The target is an HPt domain-containing protein from Phyllobacteriaceae.

Target sequence: MLALFVQQALSVRDKIVDADLKDRLLLAHGLKGSARGVGAFAIADCATEIERSPEDGQTLKRLGKLIDEVRDFIAAINR

Starting minibinder sequence: SEFRDEVVKELSKENPDLEKIAEIAKKYARIYAKKPGIAEASMYKLLEEEVINLAEARNEYLKKIGKSSEKSEEIPKLLLKLLRQ

Computed backbone of the complex, before any changes:
Amino acid sequence: MLALFVQQALSVRDKIVDADLKDRLLLAHGLKGSARGVGAFAIADCATEIERSPEDGQTLKRLGKLIDEVRDFIAAINR
Amino acid sequence: SEFRDEVVKELSKENPDLEKIAEIAKKYARIYAKKPGIAEASMYKLLEEEVINLAEARNEYLKKIGKSSEKSEEIPKLLLKLLRQ
């Protein structure tokens, strides 16, 4: 469950900056639902902010940072 | 990780305390869930999977050195039962 979430989140991170507004909203909506499903509420809240202000570059940057932090933390558990 | 180190330390014993391993998983699920902002239940599921992977790796090692037994082979099943109670 959590590993699949991280895979989706990384894909969204890579696509969302260059997506047109329609696709950006779809990506944010899908990530919001998946993040809530695993309890990643900071990511879900950030995705909600993108839905409200989809051209806000600082929110997009913060989303990428949050996703990277979750990925790195989960990878560190196995070391 | 501190989680993995504590589990491996206990699994390295001839007669590991499986209830202690289950408590380690509960402890680190609470600690780790706060840091990335992930629900404790989702973190616990991840740690459960890693505990079982480590217990199965122990069984493979014991088979390689000729020390596998019915008792050691049952440990992953017993541990999964404790993790899910």

All structures and outcomes described here were computed from models of the binding interface, and none was measured.

## Trial 1: Leu47Phe

The first swap was Leu47Phe, in the binder's third helix, where leucine rested against the target's Ile77. Predicted binding was reduced relative to the starting design, which remained the parent sequence. The variant could not be placed reliably on the target. Phenylalanine is also hydrophobic, so its larger, flatter shape may have been the difficulty.

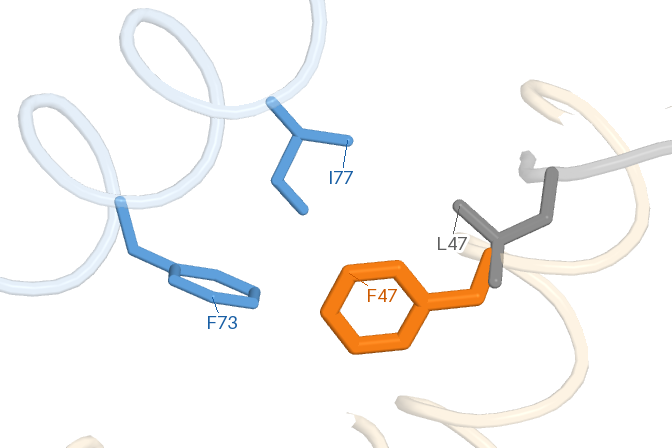
Leu47Phe beside target Phe73 and Ile77, with the old side chain in gray, the new one in orange and target residues in blue. The close-ups each come from a single predicted structure, whose polar contacts are dashed; the text goes by what most predictions agree on, which may be fewer bonds.

## Trial 2: Glu50Gln

Glu50Gln removed a charge from a third-helix residue that only grazed the target's Asn78. The swap was predicted to be harmless but no improvement, and was not kept. Glutamine brushed target Ile77 and Asn78, suggesting that the charge mattered little at so loose a contact.

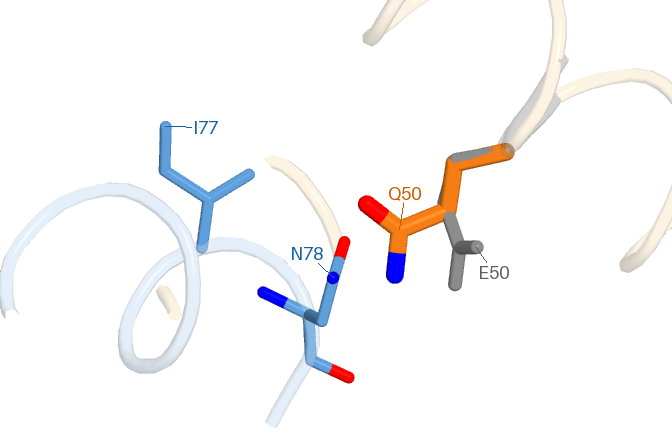
Glu50Gln with target Ile77 and Asn78.

## Trial 3: Ile38Leu

Ile38Leu altered the binder loop between the second and third helices, where isoleucine lay against target Leu2 and Ala40. It came out behind in the prediction and was dropped. The binding pose was uncertain. Since these residues are isomers, the position of the side-chain branch probably mattered.

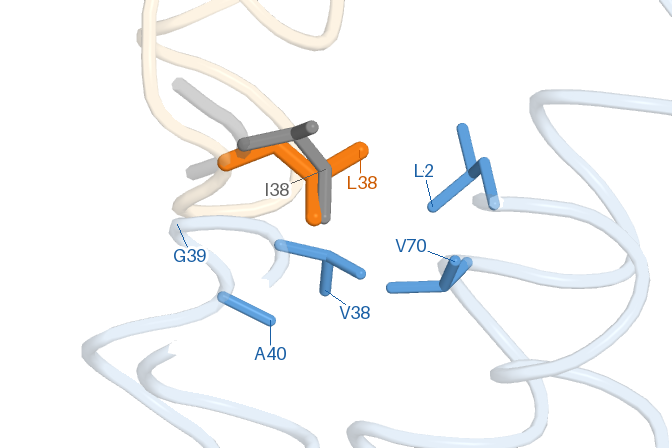
Ile38Leu with target Leu2, Val38, Gly39, Ala40 and Val70.

## Trial 4: Glu56Ile/Tyr61Phe

Glu56Ile/Tyr61Phe made two third-helix positions less polar, neither of which had consistent contact with the target. The pair was predicted to be harmful, so the parent sequence stood. No dependable pose emerged, and the contacts do not explain the loss or assign it to either swap.

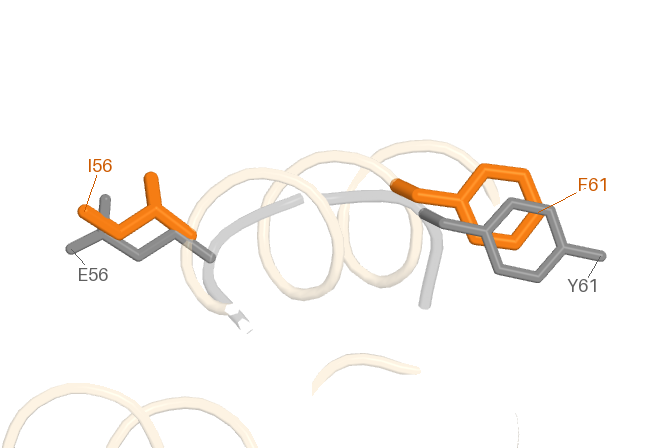
Glu56Ile/Tyr61Phe, with no target residue near enough to draw.

## Trial 5: Arg4His

In the binder's first helix, Arg4His replaced a side chain that lightly touched Ile77, Asn78 and Arg79 at the target's C-terminus. Predicted binding was reduced, and arginine stayed. The model could not settle on a placement. Histidine is shorter and mostly uncharged, and may have been less able to reach the end of the target helix.

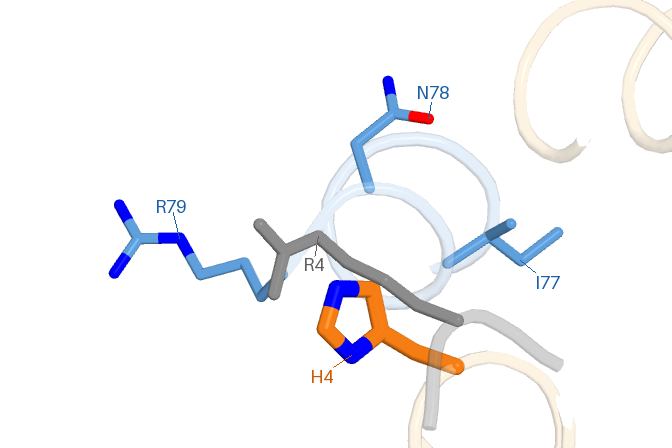
Arg4His with target Ile77, Asn78 and Arg79.

## Trial 6: Pro36Phe

Pro36Phe sat at the end of the binder's second helix, where proline contacted target Phe73. The variant came out far ahead in the prediction and became the parent sequence.

Phe36 kept the contact with target Phe73 and extended to Glu69 and Val70. The aromatic ring probably covered nonpolar surface that proline had left exposed. Contacts also shifted at the binder's N-terminus. Ser1 lost its packing against target Ile77 and its hydrogen bonds to the backbone of Ile77 and Arg79. Binder Phe3 now met target Ile77, while binder Arg4 lay against target Arg79 and hydrogen-bonded to its backbone.

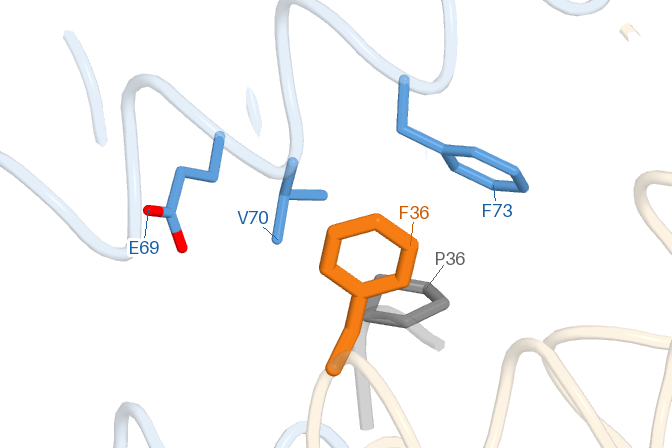
Pro36Phe with target Glu69, Val70 and Phe73.

## Trial 7: Arg4Lys/Phe36Asn

Arg4Lys/Phe36Asn changed both the arginine bonded to target Arg79 and the ring covering target Glu69, Val70 and Phe73. The prediction put it far behind the parent sequence, and it was discarded. Its pose was unreliable. A small polar amide on a largely hydrophobic patch was a plausible cause, although this trial alone could not separate the swaps.

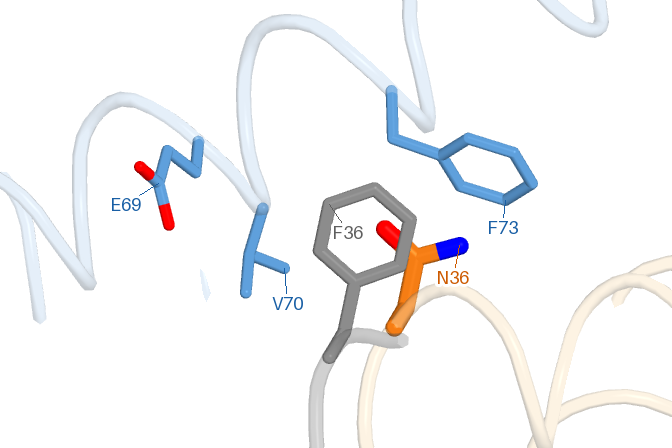
Phe36Asn with target Glu69, Val70 and Phe73.

## Trial 8: Ser1Gly/Arg4Ile

Ser1Gly/Arg4Ile replaced the binder's first residue, by now only skimming target Ala76 and Ile77, along with the arginine that engaged target Arg79. Predicted binding was essentially unchanged, and neither swap was carried forward. Neither new residue held a lasting target contact, so the arginine's hydrogen bond appeared dispensable, at least alongside Gly1.

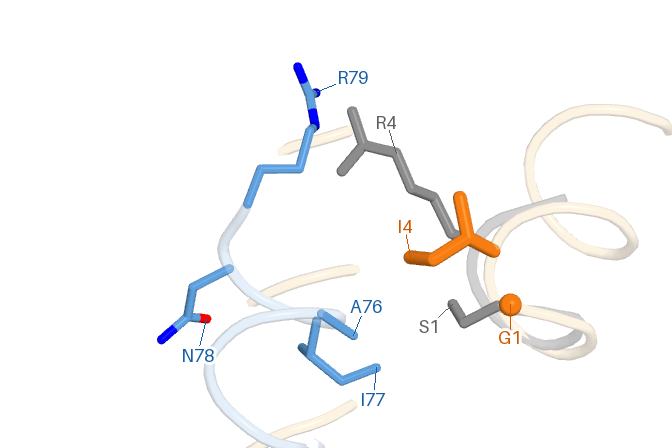
Ser1Gly/Arg4Ile with target Ala76, Ile77, Asn78 and Arg79.

## Trial 9: Arg4Lys

Arg4Lys was next tried alone, at the position that leaned on target Arg79 and bonded to its backbone. It was predicted to be helpful and entered the parent sequence.

Lysine hydrogen-bonded to the backbone of both target Ile77 and Arg79. Its flexible chain and compact positive tip may have suited the exposed carbonyl oxygens at the end of the helix. The result also pointed to Phe36Asn as the likely source of the loss in trial 7.

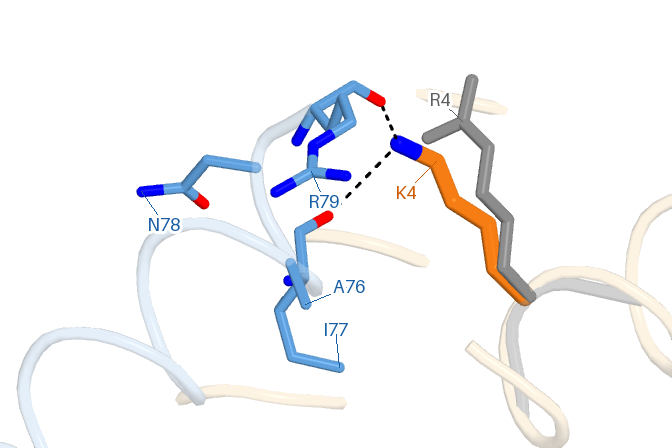
Arg4Lys with target Ala76, Ile77, Asn78 and Arg79.

## Trial 10: Ser42Asn

Ser42Asn lay early in the binder's third helix, where serine hydrogen-bonded to the backbone of target Val38. Predicted binding was greatly reduced, and serine was retained. Asparagine still bonded to that backbone, but binder Leu47 lost contact with target Ile77. The longer side chain may have displaced the helix, preserving a local bond at the expense of packing farther along.

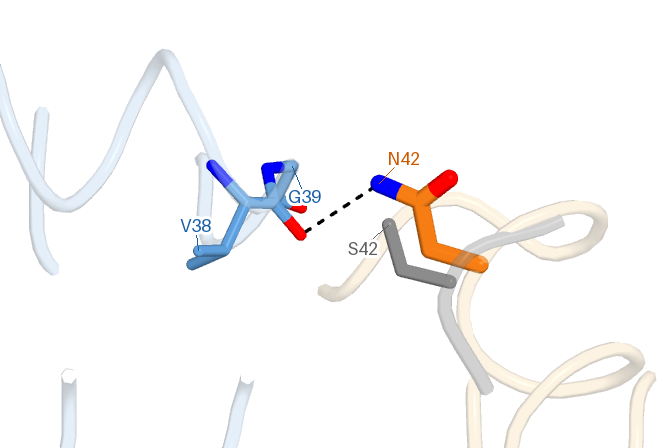
Ser42Asn with target Val38 and Gly39.

## Trial 11: Lys4Leu/Ala39Ser

Lys4Leu/Ala39Ser replaced the lysine bonded to target Ile77 and Arg79, and a binder loop alanine that touched target Gly39 and shared a backbone hydrogen bond with it. This combination came out behind in the prediction and was set aside.

Ser39 preserved alanine's contacts, whereas Leu4 rested on target Ile77 without lysine's hydrogen bonds. Losing those bonds could account for the decline, but a cost from serine could not be excluded.

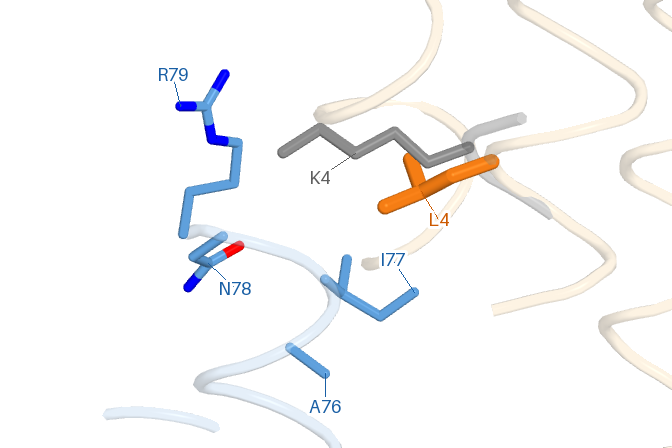
Lys4Leu with target Ala76, Ile77, Asn78 and Arg79.

## Trial 12: Leu47Trp

Leu47Trp put the largest aromatic side chain in place of the binder leucine touching target Ile77. It was predicted to be very harmful and was not adopted. As with phenylalanine here, no trustworthy pose was found, consistent with too little room for a ring.

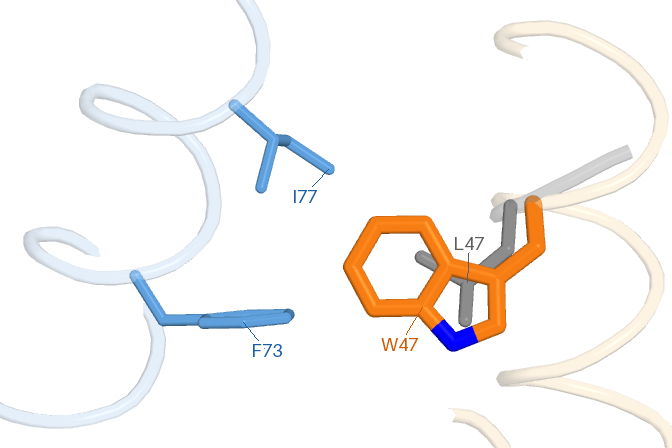
Leu47Trp with target Phe73 and Ile77.

## Trial 13: Ser42Asn/Leu46Ile

Ser42Asn/Leu46Ile changed the serine bonded to target Val38 and, a helical turn away, a leucine lying against target Phe73. The pair fell far behind in the prediction, leaving the parent sequence intact. The variant's placement was unresolved. Ser42Asn had already caused a large predicted loss alone, so little could be inferred about Ile46.

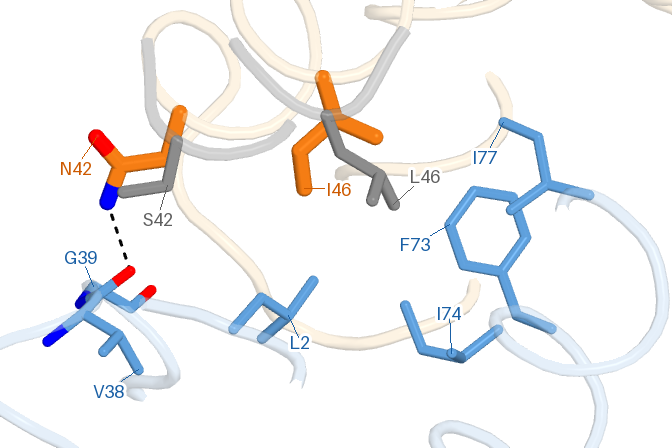
Ser42Asn/Leu46Ile with target Leu2, Val38, Gly39, Phe73, Ile74 and Ile77.

## Trial 14: Leu47Lys

Leu47Lys introduced a charge where binder leucine met target Ile77. Predicted binding was sharply reduced, and leucine stayed. The model gave no reliable arrangement of the complex. Lysine would pay a price for leaving water to sit beside a hydrophobic residue. Together with the aromatic variants, this suggested a need for both nonpolar character and moderate size.

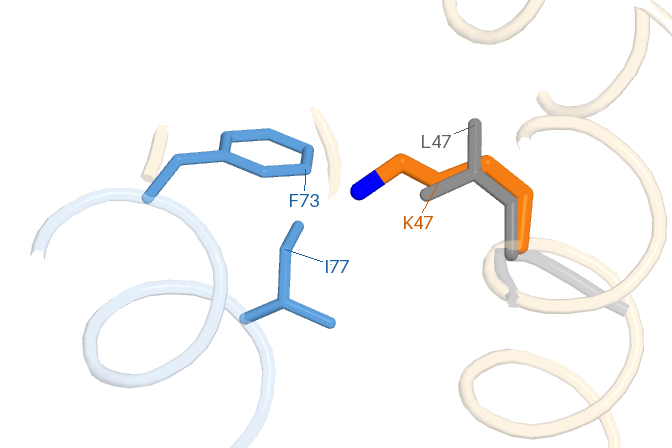
Leu47Lys with target Phe73 and Ile77, the variant overlaid on the parent sequence's pose.

## Trial 15: Phe36Met/Ile38Met

Phe36Met/Ile38Met replaced the ring on target Glu69, Val70 and Phe73, and the isoleucine then touching target Leu2, Ala40 and Val70. The swaps were predicted to be strongly harmful together and were dropped.

Met36 kept the same partners, but Met38 lost target Val70, and binder Phe3 and Leu47 both came away from target Ile77. Flexible methionines may have seated the binder less firmly than the stiffer originals, though their separate effects were unknown.

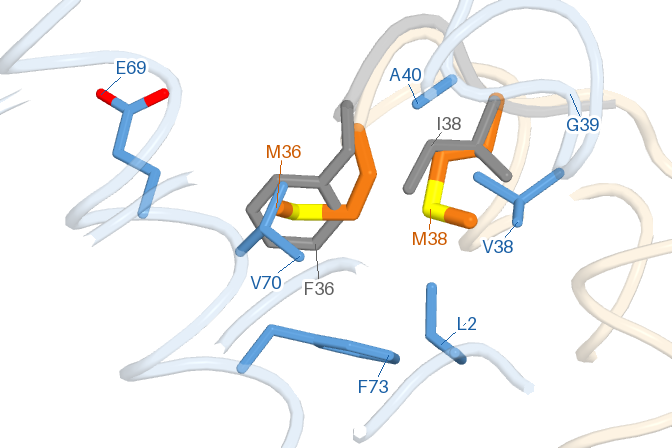
Phe36Met/Ile38Met with target Leu2, Val38, Gly39, Ala40, Glu69, Val70 and Phe73.

## Trial 16: Val8Glu

Val8Glu added a charge at a first-helix position with no regular target contact. Predicted binding was about the same, and the swap was not kept. Glutamate also stayed clear of the target, which probably explained the tolerance.

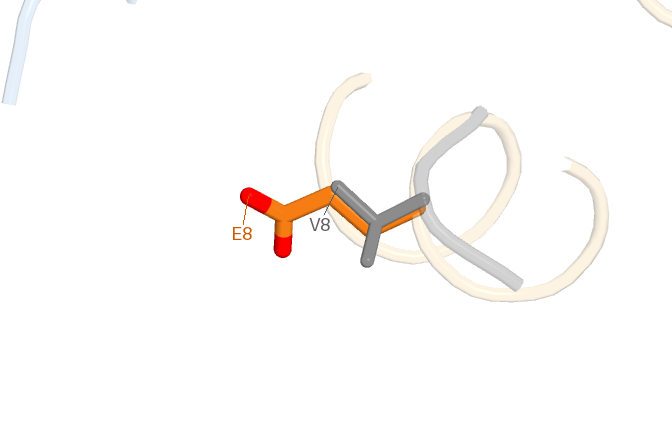
Val8Glu, with no target residue within drawing range.

## Trial 17: Ile38Leu/Glu49Lys

Ile38Leu/Glu49Lys altered the loop residue touching target Leu2, Ala40 and Val70, and reversed a third-helix charge that had no stable target contact. The variant came out far behind in the prediction and was discarded.

Leu38 retained only target Ala40, while Lys49 remained off the interface. This fitted the earlier result for Ile38Leu alone and suggested that isoleucine's shape helped it span the site, although the charge reversal may also have contributed.

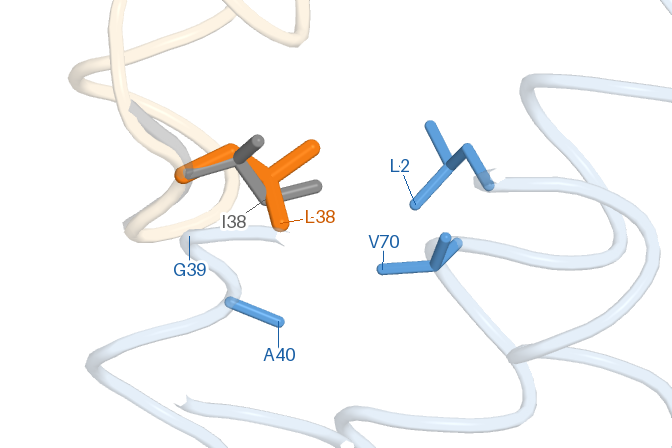
Ile38Leu with target Leu2, Gly39, Ala40 and Val70.

## Trial 18: Ser42Thr/Leu46Phe

Ser42Thr/Leu46Phe enlarged both the serine bonded to target Val38 and the leucine against target Phe73. Predicted binding was improved, and both swaps were carried forward.

Thr42 kept the backbone hydrogen bond and added side-chain packing against target Val38. Unlike asparagine, threonine holds a hydroxyl at the same reach as serine. Phe46 contacted target Leu2, Phe73, Ile74 and Ile77, apparently filling that hydrophobic surface more fully. Neither swap was tried alone, so the gain belonged to the pair.

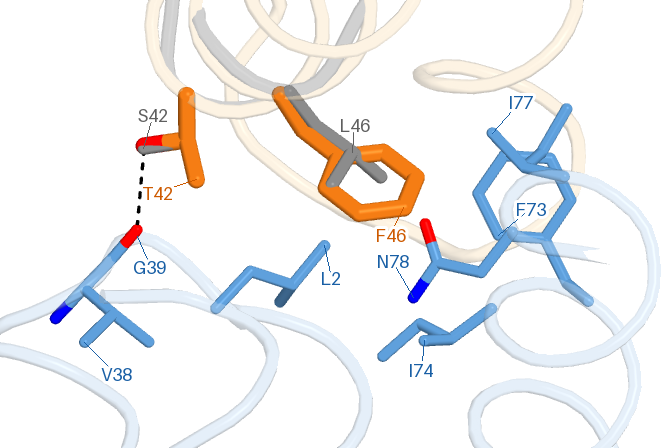
Ser42Thr/Leu46Phe with target Leu2, Val38, Gly39, Phe73, Ile74, Ile77 and Asn78.

## The final design

The best design carried Arg4Lys/Pro36Phe/Ser42Thr/Leu46Phe. It came out far ahead of the start in the prediction, with a confidently modelled interface.

Final sequence: SEFKDEVVKELSKENPDLEKIAEIAKKYARIYAKKFGIAEATMYKFLEEEVINLAEARNEYLKKIGKSSEKSEEIPKLLLKLLRQ

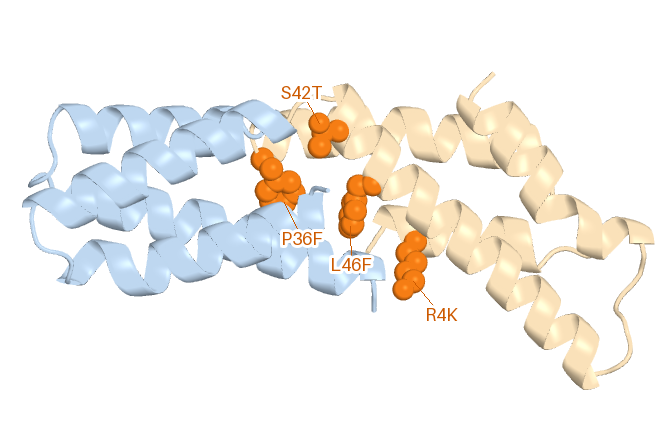
The final complex, with the target in pale blue, the binder in pale orange and side chains that differ from the start as orange spheres.

## What the target wants

The predictions favored close hydrophobic coverage of target Leu2, Val70, Phe73, Ile74 and Ile77. On the binder, that meant phenylalanine at 36, isoleucine at 38, leucine at 47 and, paired with Thr42, phenylalanine at 46. Binder Tyr32 and Met43 also covered target Phe73, while Phe3 and Glu50 met target Ile77.

The modelled hydrogen bonds went to the target's backbone. Binder Gly37 paired with target Phe41 and Ala42, and binder Ala39 with target Gly39. A small hydroxyl-bearing residue at binder position 42 suited target Val38, and lysine at 4 suited target Ile77 and Arg79.

The predictions argued against aromatic rings or lysine at binder position 47, asparagine at 42, leucine at 38 and histidine at 4. On the evidence of paired swaps, they also disfavored asparagine at 36 and methionines at 36 and 38 together. Hydrophobicity alone was not enough: the favored side chains matched the shape of their own part of the target.